The target is methenyltetrahydromethanopterin cyclohydrolase from Methanobrevibacter, and the binder is a nanobody.

Target sequence: MVSVNLEAKKTVDVMIEKQDELNIAVSQLSNGATIIDCGVNVDGSFKAGELYTKVCLGGLADVGISIPGDLSEKFALPSVKIKTDSPAISTLGSQKAGWSVSVGDFFALGSGPARAICKKPAETYEEIGYEDTEADLAILTLEADVLPGEDVAQYIADECNVDVKDVYLLVAPTSSLVGSIQISGRVVENETYK

Starting nanobody, the first parent sequence: QVQLVESGGGLVQAGGSLRLSCVVSGSVGSGDIMGWYRQAPGKQRELVAAITSGGAKSYVDSVKGRFTISKDNAKKTVYLQMNSLKPEDTADYFCNLMRFGDNPSSVWGQGTQVTVSS

Predicted starting complex, target first:
């Protein structure tokens, strides 16, 4: 069974390596968790939006961005195109913002592959028949205007039964460039890859 | 109802500079992305530069280091400063307001012509 956390980690590694080029900022919390700021205190980029969306989809999708003018149609709307061989796992099993993270004063909707470890929410994972049993790390994207602290990272680690050093939290406000691209990606144009 | 009005186009010699302005009437939301596009005769319209409500900027490679997008929120105006102009920058330049998300939008201005003579 594919592990969306292990697959998404490949994309997270690219984002960490290319953080300056992507206009994102990577830091580590005192408990060892990794925070990837994709729009709270940084500008982001279109490419960062692509990669962030791919992480939300569990690393299993090809993500493209279409803006007005790209398609020879000046009236075309901005959109995000998604191609995946595993649409149920990519969308319902990872991308869906199905985890309400509430720790102290911090609140965010969580999307992405860590949901598949904890089965958040449980009925979704029962319906698609998927969970991530192979992962020894947890990756979650958070819709928030502030960066999470150690208590948030520890909560995720505890829920996912992983070491807090293996928690990766990507953060973008819905109003940021990266966040708005990710939200567009929830209106998925699915293509079955043959 | 958002309307966009461009100004500042004209004829300029290669190596010269020009500043385009785009005045926005109506509401601009926190998720809106303002941009400058250009279209040369017989070519597709292409993005040149974009700026978010929070000030994040993006440029196409061919204009990096030569063009600067900026905004003045009080005047509801977005600018494109074009330096070191080349004949290949000759085009109609259009202001656009777009929004990604679950309720996407795209609005265009009427355009302003830029001609760069050799």
């Amino acid at each position: 069974m594919v592990s969306v956390n292990l697959e998404a980690k490949k994309t997270v590694d690219v984002m960490i390596e290319k953080q300056d080029e992507l206009n994102i900022a990577v830091s580590q919390l005192s408990n060892g968790a990794t925070i990837i700021d994709c729009g709270v205190n940084v500008d982001g980029s279109f490419k960062a939006g692509e990669l962030y969306t791919k992480v939300c989809l569990g690393g299993l999708a090809d993500v493209g961005i279409s803006i007005p003018g790209d398609l020879s149609e000046k009236f075309a709307l901005p959109s995000v195109k998604i191609k995946t061989d595993s649409p149920a796992i990519s969308t319902l099993g990872s991308q869906k913002a199905g985890w309400s993270v509430s720790v102290g004063d911090f609140f965010a909707l969580g999307s992405g592959p860590a949901r598949a470890i904890c089965k958040k929410p449980a009925e979704t994972y029962e319906e698609i028949g998927y969970e991530d049993t192979e992962a020894d790390l947890a990756i979650l994207t958070l819709e928030a205007d502030v960066l999470p602290g150690e208590d948030v990272a520890q909560y995720i680690a505890d829920e996912c039964n992983v070491d807090v050093k293996d928690v990766y939290l990507l953060v973008a406000p819905t109003s940021s460039l990266v966040g708005s691209i990710q939200i567009s990606g929830r209106v998925v144009e699915n293509e079955t890859y043959k | 109802q958002v309307q966009l009005v461009e100004s500042g186009g004209g004829l300029v010699q290669a190596g010269g500079s020009l500043r385009l302005s785009c005045v926005v009437s109506g509401s601009v939301g926190s998720g809106d992305i303002m941009g400058w596009y250009r279209q040369a005769p017989g070519k597709q319209r292409e993005l040149v530069a974009a700026i978010t409500s929070g000030g994040a900027k993006s440029y196409v490679d061919s204009v990096k280091g030569r063009f600067t997008i900026s905004k003045d929120n009080a005047k509801k105006t977005v600018y494109l400063q074009m330096n070191s102009l080349k004949p290949e920058d000759t085009a109609d330049y259009f202001c656009n307001l777009m929004r990604f998300g679950d309720n996407p939008s795209s609005v265009w201005g009427q355009g302003t012509q830029v001609t760069v003579s050799s």

No nanobody described here has been made or tested; the structures are modelled and every effect on binding is a prediction. Residues are numbered sequentially along each chain.

### Mutant 1: S30D and F100Y

Here S30D together with F100Y is predicted to lower binding by a wide margin, so the parent sequence is kept. In the parent, S30 in CDR1 only grazes the target's S175. F100 in CDR3 is far more deeply engaged, touching the target's F46, I65, I67, P78, S79, V80, S180, I181 and S184. The mutant has no reliable modelled placement, so its new contacts cannot be read. Tyrosine keeps the aromatic ring but adds a polar hydroxyl, which may suit this largely nonpolar site poorly. The pair does not show how much of the loss belongs to S30D.

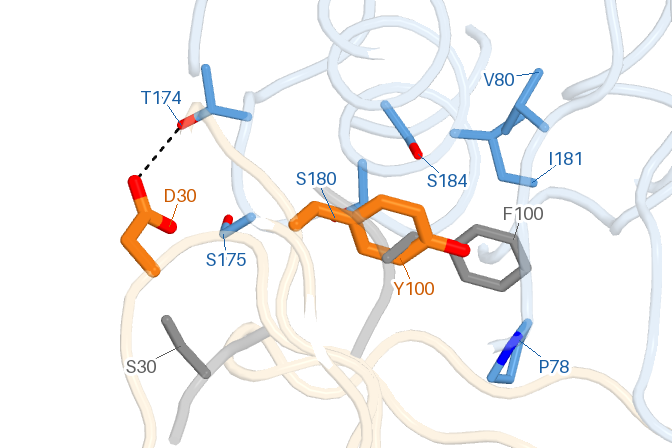
S30D and F100Y in close-up, with the old side chains gray, the new ones orange and the target's P78, V80, T174, S175, S180, I181 and S184 blue. Here and below, any dashes link polar atoms that lie close in one sampled model; a bond that most other predictions lack is treated as absent in the text.

### Mutant 2: F100Y and G101L

Once F100Y and G101L are in the sequence, affinity is expected to be much lower, and the parent sequence stays unchanged. F100 fills the same mostly nonpolar site as before. Its neighbor G101, also in CDR3, uses its backbone to hydrogen-bond the target's S184, on a helix. Neither contact can be traced in the mutant, because the model does not settle on a dependable pose. Leucine puts a bulky side chain where glycine has none, so crowding beside the helix is a plausible inference. The two substitutions cannot be separated.

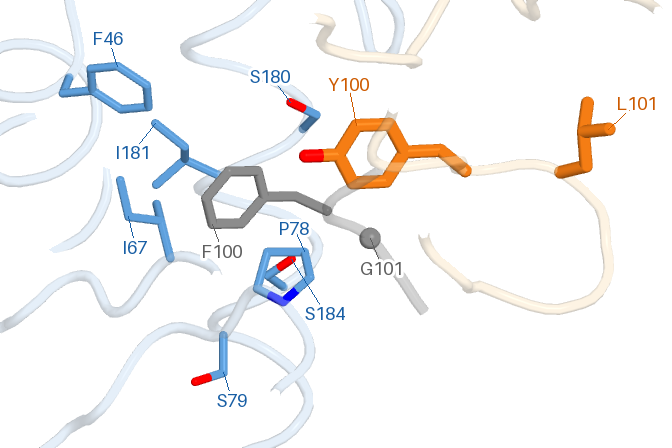
F100Y and G101L laid onto the earlier design's pose, near the target's F46, I67, P78, S79, S180, I181 and S184.

### Mutant 3: R99T

It is through R99T that the binder is modified, and its predicted affinity for the target falls steeply; the parent sequence is retained. R99 sits in CDR3, next to F100, yet it makes only slight contact with the target's P78. Threonine is shorter and uncharged, and the modelled complex loses its confident arrangement. This substitution stands alone, so the predicted loss belongs to it. The parent's contacts do not explain why so large an effect follows from so small a contact.

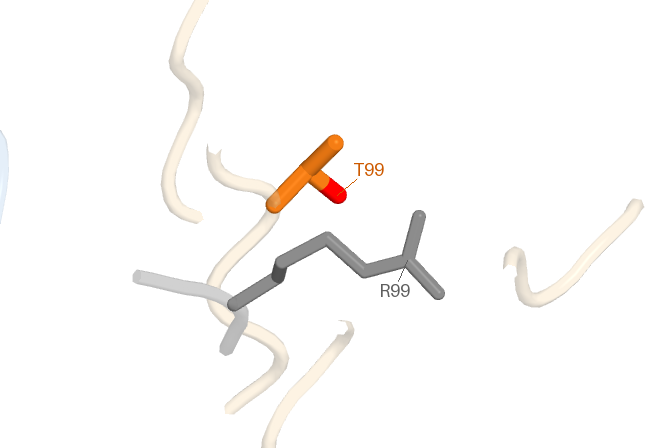
R99T in close-up, with no target residue near enough to be drawn.

### Mutant 4: T52V and F100L

Here T52V with F100L is predicted to lower binding greatly, and neither substitution is adopted. T52, in CDR2, rests against the target's L177, while F100 occupies its broad site between the target's P78 to V80 stretch and the helix carrying S180, I181 and S184. The mutant's contacts are unresolved. Leucine is nonpolar like phenylalanine but lacks the aromatic ring, so greasiness alone may not be enough at position 100. The contribution of T52V remains unknown.

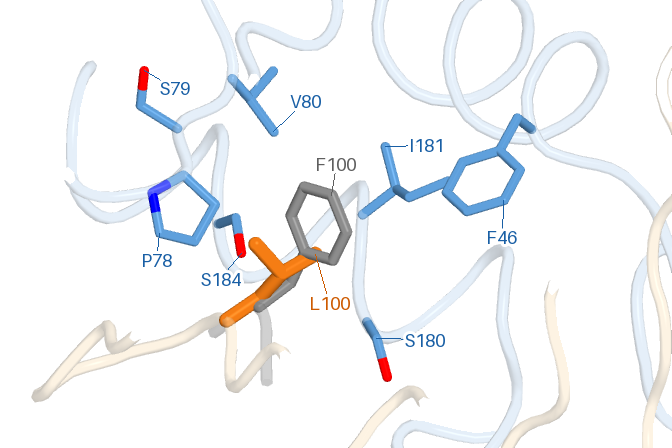
F100L in close-up, with the target's F46, P78, S79, V80, S180, I181 and S184.

### Mutant 5: I33T and G101N

Once I33T and G101N are in the sequence, affinity is predicted to be far lower, so the parent sequence remains in place. I33, in CDR1, sets a nonpolar side chain against the target's L177, and G101 offers its backbone hydrogen bond to the target's S184. No trustworthy pose shows what becomes of either. Threonine is smaller and more polar than isoleucine, a likely poor exchange beside leucine, while asparagine adds a side chain at the glycine position. Either change, or both, could be responsible.

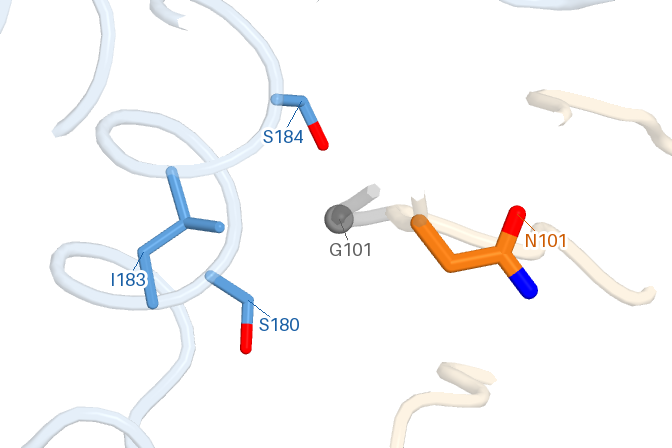
G101N in close-up, with the target's S180, I183 and S184.

### Mutant 6: T52A and D102E

It is through T52A and D102E that the binder is modified, and its predicted affinity for the target rises plainly. Both substitutions enter the new parent sequence.

T52 touches the target's L177; the smaller, nonpolar A52 touches both S176 and L177. In CDR3, D102 leaves the target's I183, and the longer E102 makes only a marginal contact with the target's V187. Elsewhere, I33 gains the target's S180, the backbone of G54 hydrogen-bonds the backbone of the target's S175, and the backbone of K57 hydrogen-bonds the target's D43. F100 gives up the target's F46 and S180.

The gains gather around CDR2, where alanine's small nonpolar side chain plausibly suits L177. Still, the two substitutions arrive together, and neither can claim the improvement.

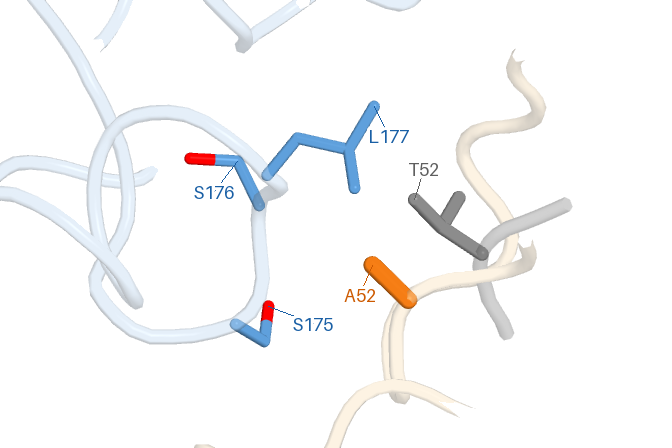
T52A in close-up, with the target's S175, S176 and L177.

### Mutant 7: R99Y

Here R99Y is predicted to lower binding severely, and the parent sequence carrying A52 and E102 is kept. R99 still has only a slight contact with the target's P78, and the modelled mutant yields no dependable contacts to set beside it. Tyrosine is large and aromatic where threonine, tried earlier, is small; what the two share is the loss of arginine's positive charge. That charge may therefore matter, although the contacts reveal no partner for it on the target.

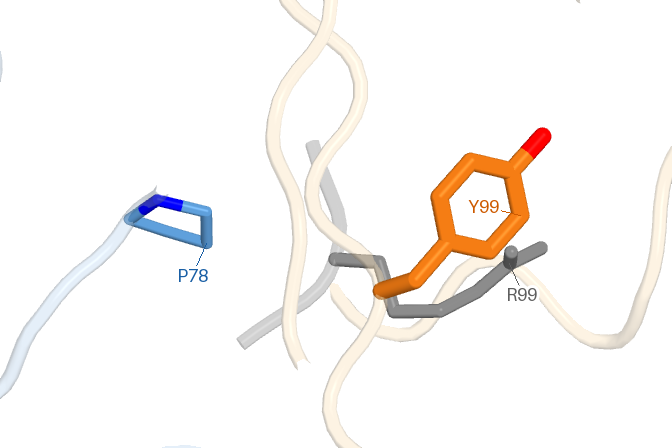
R99Y in close-up, with the target's P78.

### Mutant 8: G29S and P104N

Once G29S and P104N are in the sequence, affinity is predicted to be essentially unchanged, and the parent sequence is not replaced. Residue 29, in CDR1, has no steady contact with the target as glycine or as serine. In CDR3, P104 lies against the target's L77; N104 keeps that contact, and its side chain adds a hydrogen bond to the backbone of the target's P78. The side chain of S53 also gains one to the backbone of the target's S175. Against this, F100 loses the target's V80 and I181. The new polar contacts may simply offset the lost nonpolar ones.

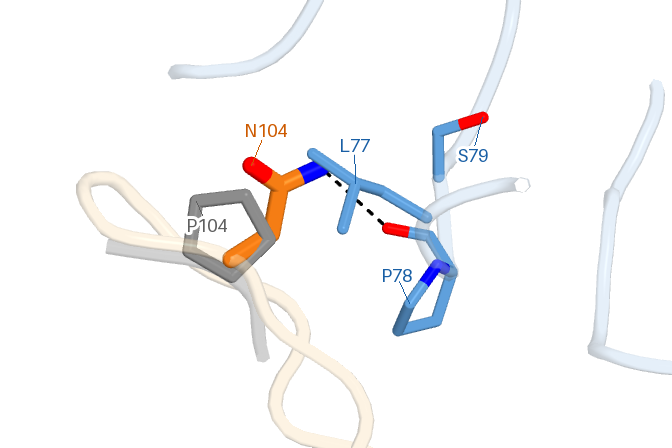
P104N in close-up, with the target's L77, P78 and S79.

### Mutant 9: S53T and P104M

It is through S53T and P104M that the binder is modified, and its predicted affinity for the target falls; the parent sequence stands. Residue 53, in CDR2, brushes the target's S175 both before and after. M104 moves away from the target's L77 and touches S79 and S184 instead. Meanwhile F100 loses the target's P78 and S79, and the side chain of Y37 loses its hydrogen bond to the backbone of the target's P68. Methionine's long side chain may intrude on ground that F100 uses, but the paired S53T prevents a firm assignment.

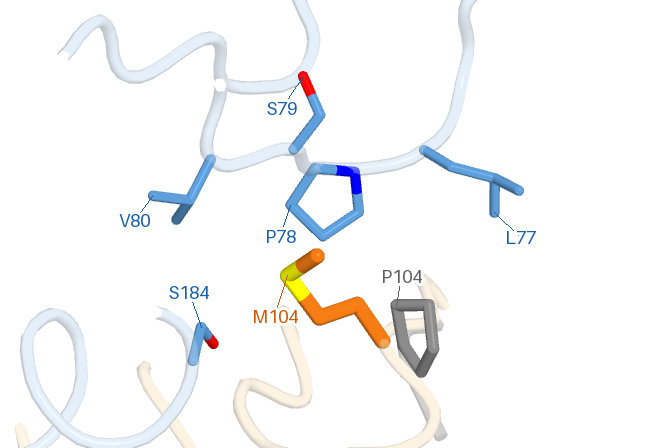
P104M in close-up, with the target's L77, P78, S79, V80 and S184.

### Mutant 10: N96D and S106Y

Here N96D with S106Y is predicted to lower binding, and neither is carried forward. Both positions lie in CDR3. N96 touches the target's P68, a contact that D96 does not hold. S106 meets the target's P68 and L77, and the larger Y106 extends to A76 and P78. S53 also gains its side-chain hydrogen bond to the backbone of the target's S175.

The costs lie elsewhere: Y37 loses its hydrogen bond to the backbone of P68, and M98 loses the target's I67 and P68. Tyrosine's bulk may gain local contacts at the expense of its neighbors, though N96D could contribute too.

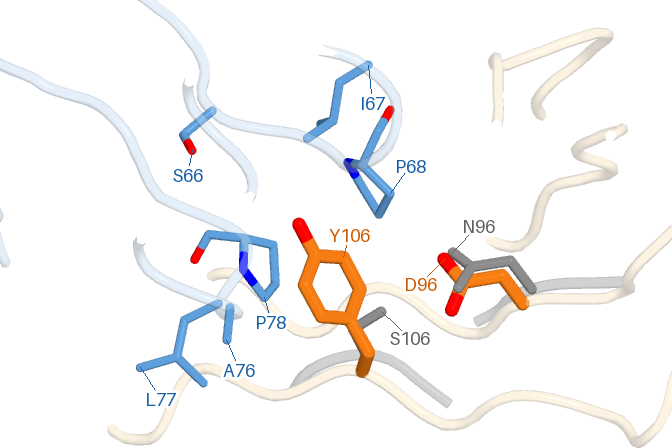
N96D and S106Y in close-up, with the target's S66, I67, P68, A76, L77 and P78.

### Mutant 11: F100H and S106Q

Once F100H and S106Q are in the sequence, affinity is expected to be much lower, so the parent sequence persists. F100 now touches the target's I65, P78, S79, V80, I181 and S184, while S106 lies against P68 and L77. The mutant's own interface cannot be modelled with confidence. Histidine retains an aromatic ring but makes it smaller and polar, a probable mismatch with the nonpolar residues here. S106Q may add to the loss.

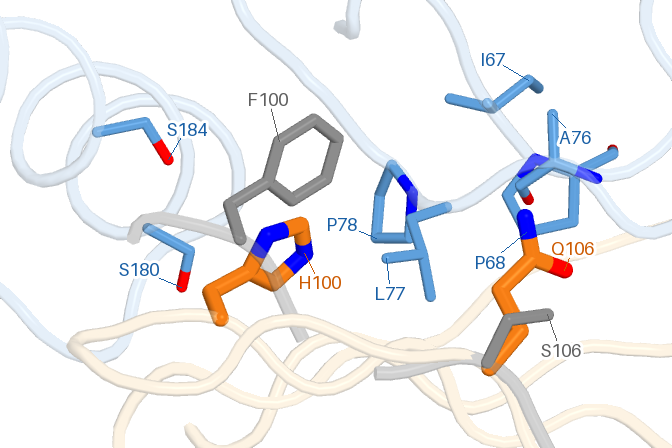
F100H and S106Q laid onto the earlier design's pose, near the target's I67, P68, A76, L77, P78, S180 and S184.

### Mutant 12: F100Y and G101H

It is through F100Y and G101H that the binder is modified, and its predicted affinity for the target drops heavily; the parent sequence is again retained. F100Y returns in a different background, now beside histidine. The parent's F100 contacts and the G101 backbone hydrogen bond to the target's S184 have no dependable counterpart in the mutant. A polar hydroxyl at 100 and a sizeable side chain at 101 both look unfavorable, but this pair does not isolate either.

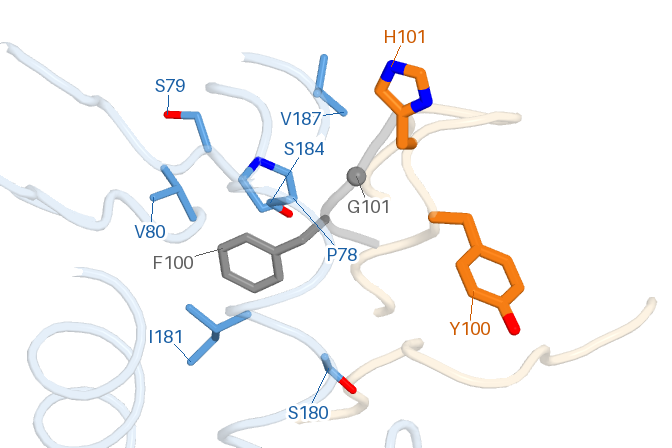
F100Y and G101H laid onto the earlier design's pose, near the target's P78, S79, V80, S180, I181, S184 and V187.

### Mutant 13: A56G

Here A56G is predicted to raise binding plainly, and G56 joins A52 and E102 in the new parent sequence. A56, in CDR2, rests against the target's D43; G56 has only light contact with D43 and L177. The side chain of S53 gains a hydrogen bond to the backbone of the target's S175. That bond also appears in two earlier mutants without a predicted improvement, so it is not a sufficient explanation. The substitution is isolated, but the contacts leave its benefit partly unexplained.

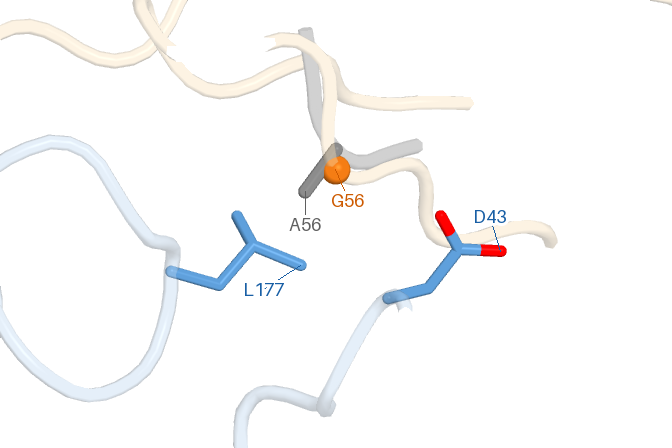
A56G in close-up, with the target's D43 and L177.

### Mutant 14: S30T and F100W

Once S30T and F100W are in the sequence, affinity is predicted to be far lower, and the parent sequence is unchanged. S30 lightly touches the target's T174, S175 and S180; F100 contacts P78, S79, V80, I181 and S184. The model finds no convincing arrangement for the mutant. Tryptophan is aromatic and mostly nonpolar, but larger than phenylalanine, so the site may lack room for it. S30T remains a possible contributor.

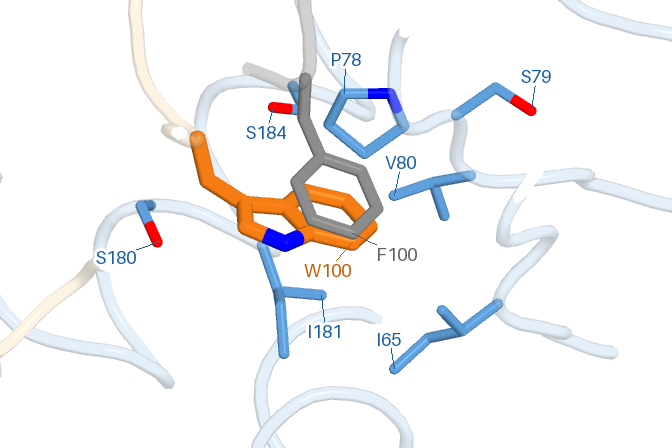
F100W in close-up, with the target's I65, P78, S79, V80, S180, I181 and S184.

### Mutant 15: G29S

It is through G29S alone that the binder is modified, and its predicted affinity for the target holds steady; the parent sequence keeps G29. Neither glycine nor serine makes a steady contact with the target, which fits the absence of a clear effect. The result also agrees with the earlier mutant that paired G29S with P104N.

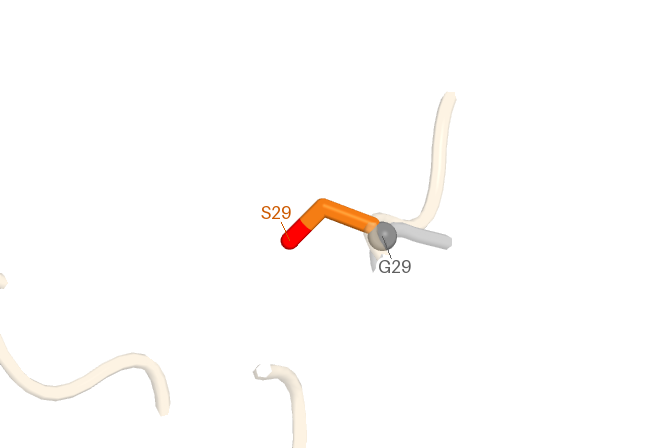
G29S in close-up, with no target residue near enough to be drawn.

### The final sequence and what this target wants

The best design carries T52A, D102E and A56G, and its predicted binding is far better than that of the starting nanobody. Its modelled interface is held with moderate confidence.

Final nanobody: QVQLVESGGGLVQAGGSLRLSCVVSGSVGSGDIMGWYRQAPGKQRELVAAIASGGGKSYVDSVKGRFTISKDNAKKTVYLQMNSLKPEDTADYFCNLMRFGENPSSVWGQGTQVTVSS

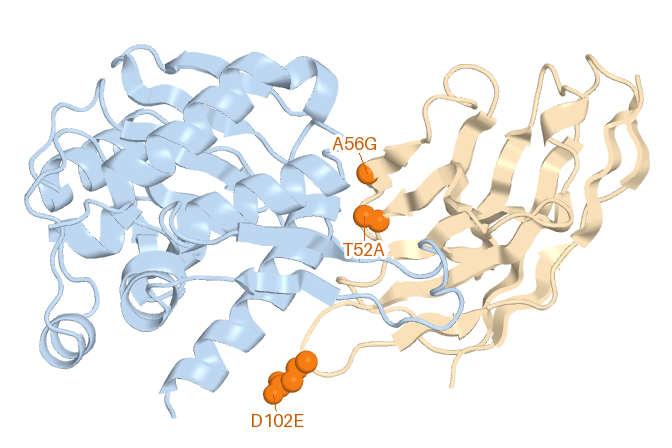
The whole final complex, with the target pale blue, the binder pale orange and the side chains that differ from the start shown as orange spheres.

The predictions favor phenylalanine at binder position 100, against the target's P78, S79, V80, I181 and S184. Tyrosine, leucine, histidine and tryptophan all accompany large predicted losses, which suggests a need for a nonpolar aromatic ring of the right size. Each was tried with a partner, so the lesson is strong but not isolated.

Beside it, the predictions favor keeping G101, whose backbone bonds the target's S184. Leucine, asparagine and histidine all fare badly there, again only in pairs. R99 is clearer: threonine and tyrosine each fail alone, so arginine is best left in place even though its visible contact is slight.

In CDR2, small residues look favorable. A52 lies against the target's S176 and L177, and G56 improves the prediction by itself; the credit for T52A is shared with D102E. Nearby, nonpolar I33 meets the target's F46, L177 and S180, and replacing it with threonine is a risk, though an unisolated one.

Around the target's P68 and L77, the predictions advise against trading established contacts for bulk: P104M and S106Y each come with losses at neighboring residues, though each has a partner. P104N appears tolerable, and G29S makes little difference. The Y37 side-chain hydrogen bond to the backbone of P68 is worth preserving, since it is missing from both of those weaker mutants.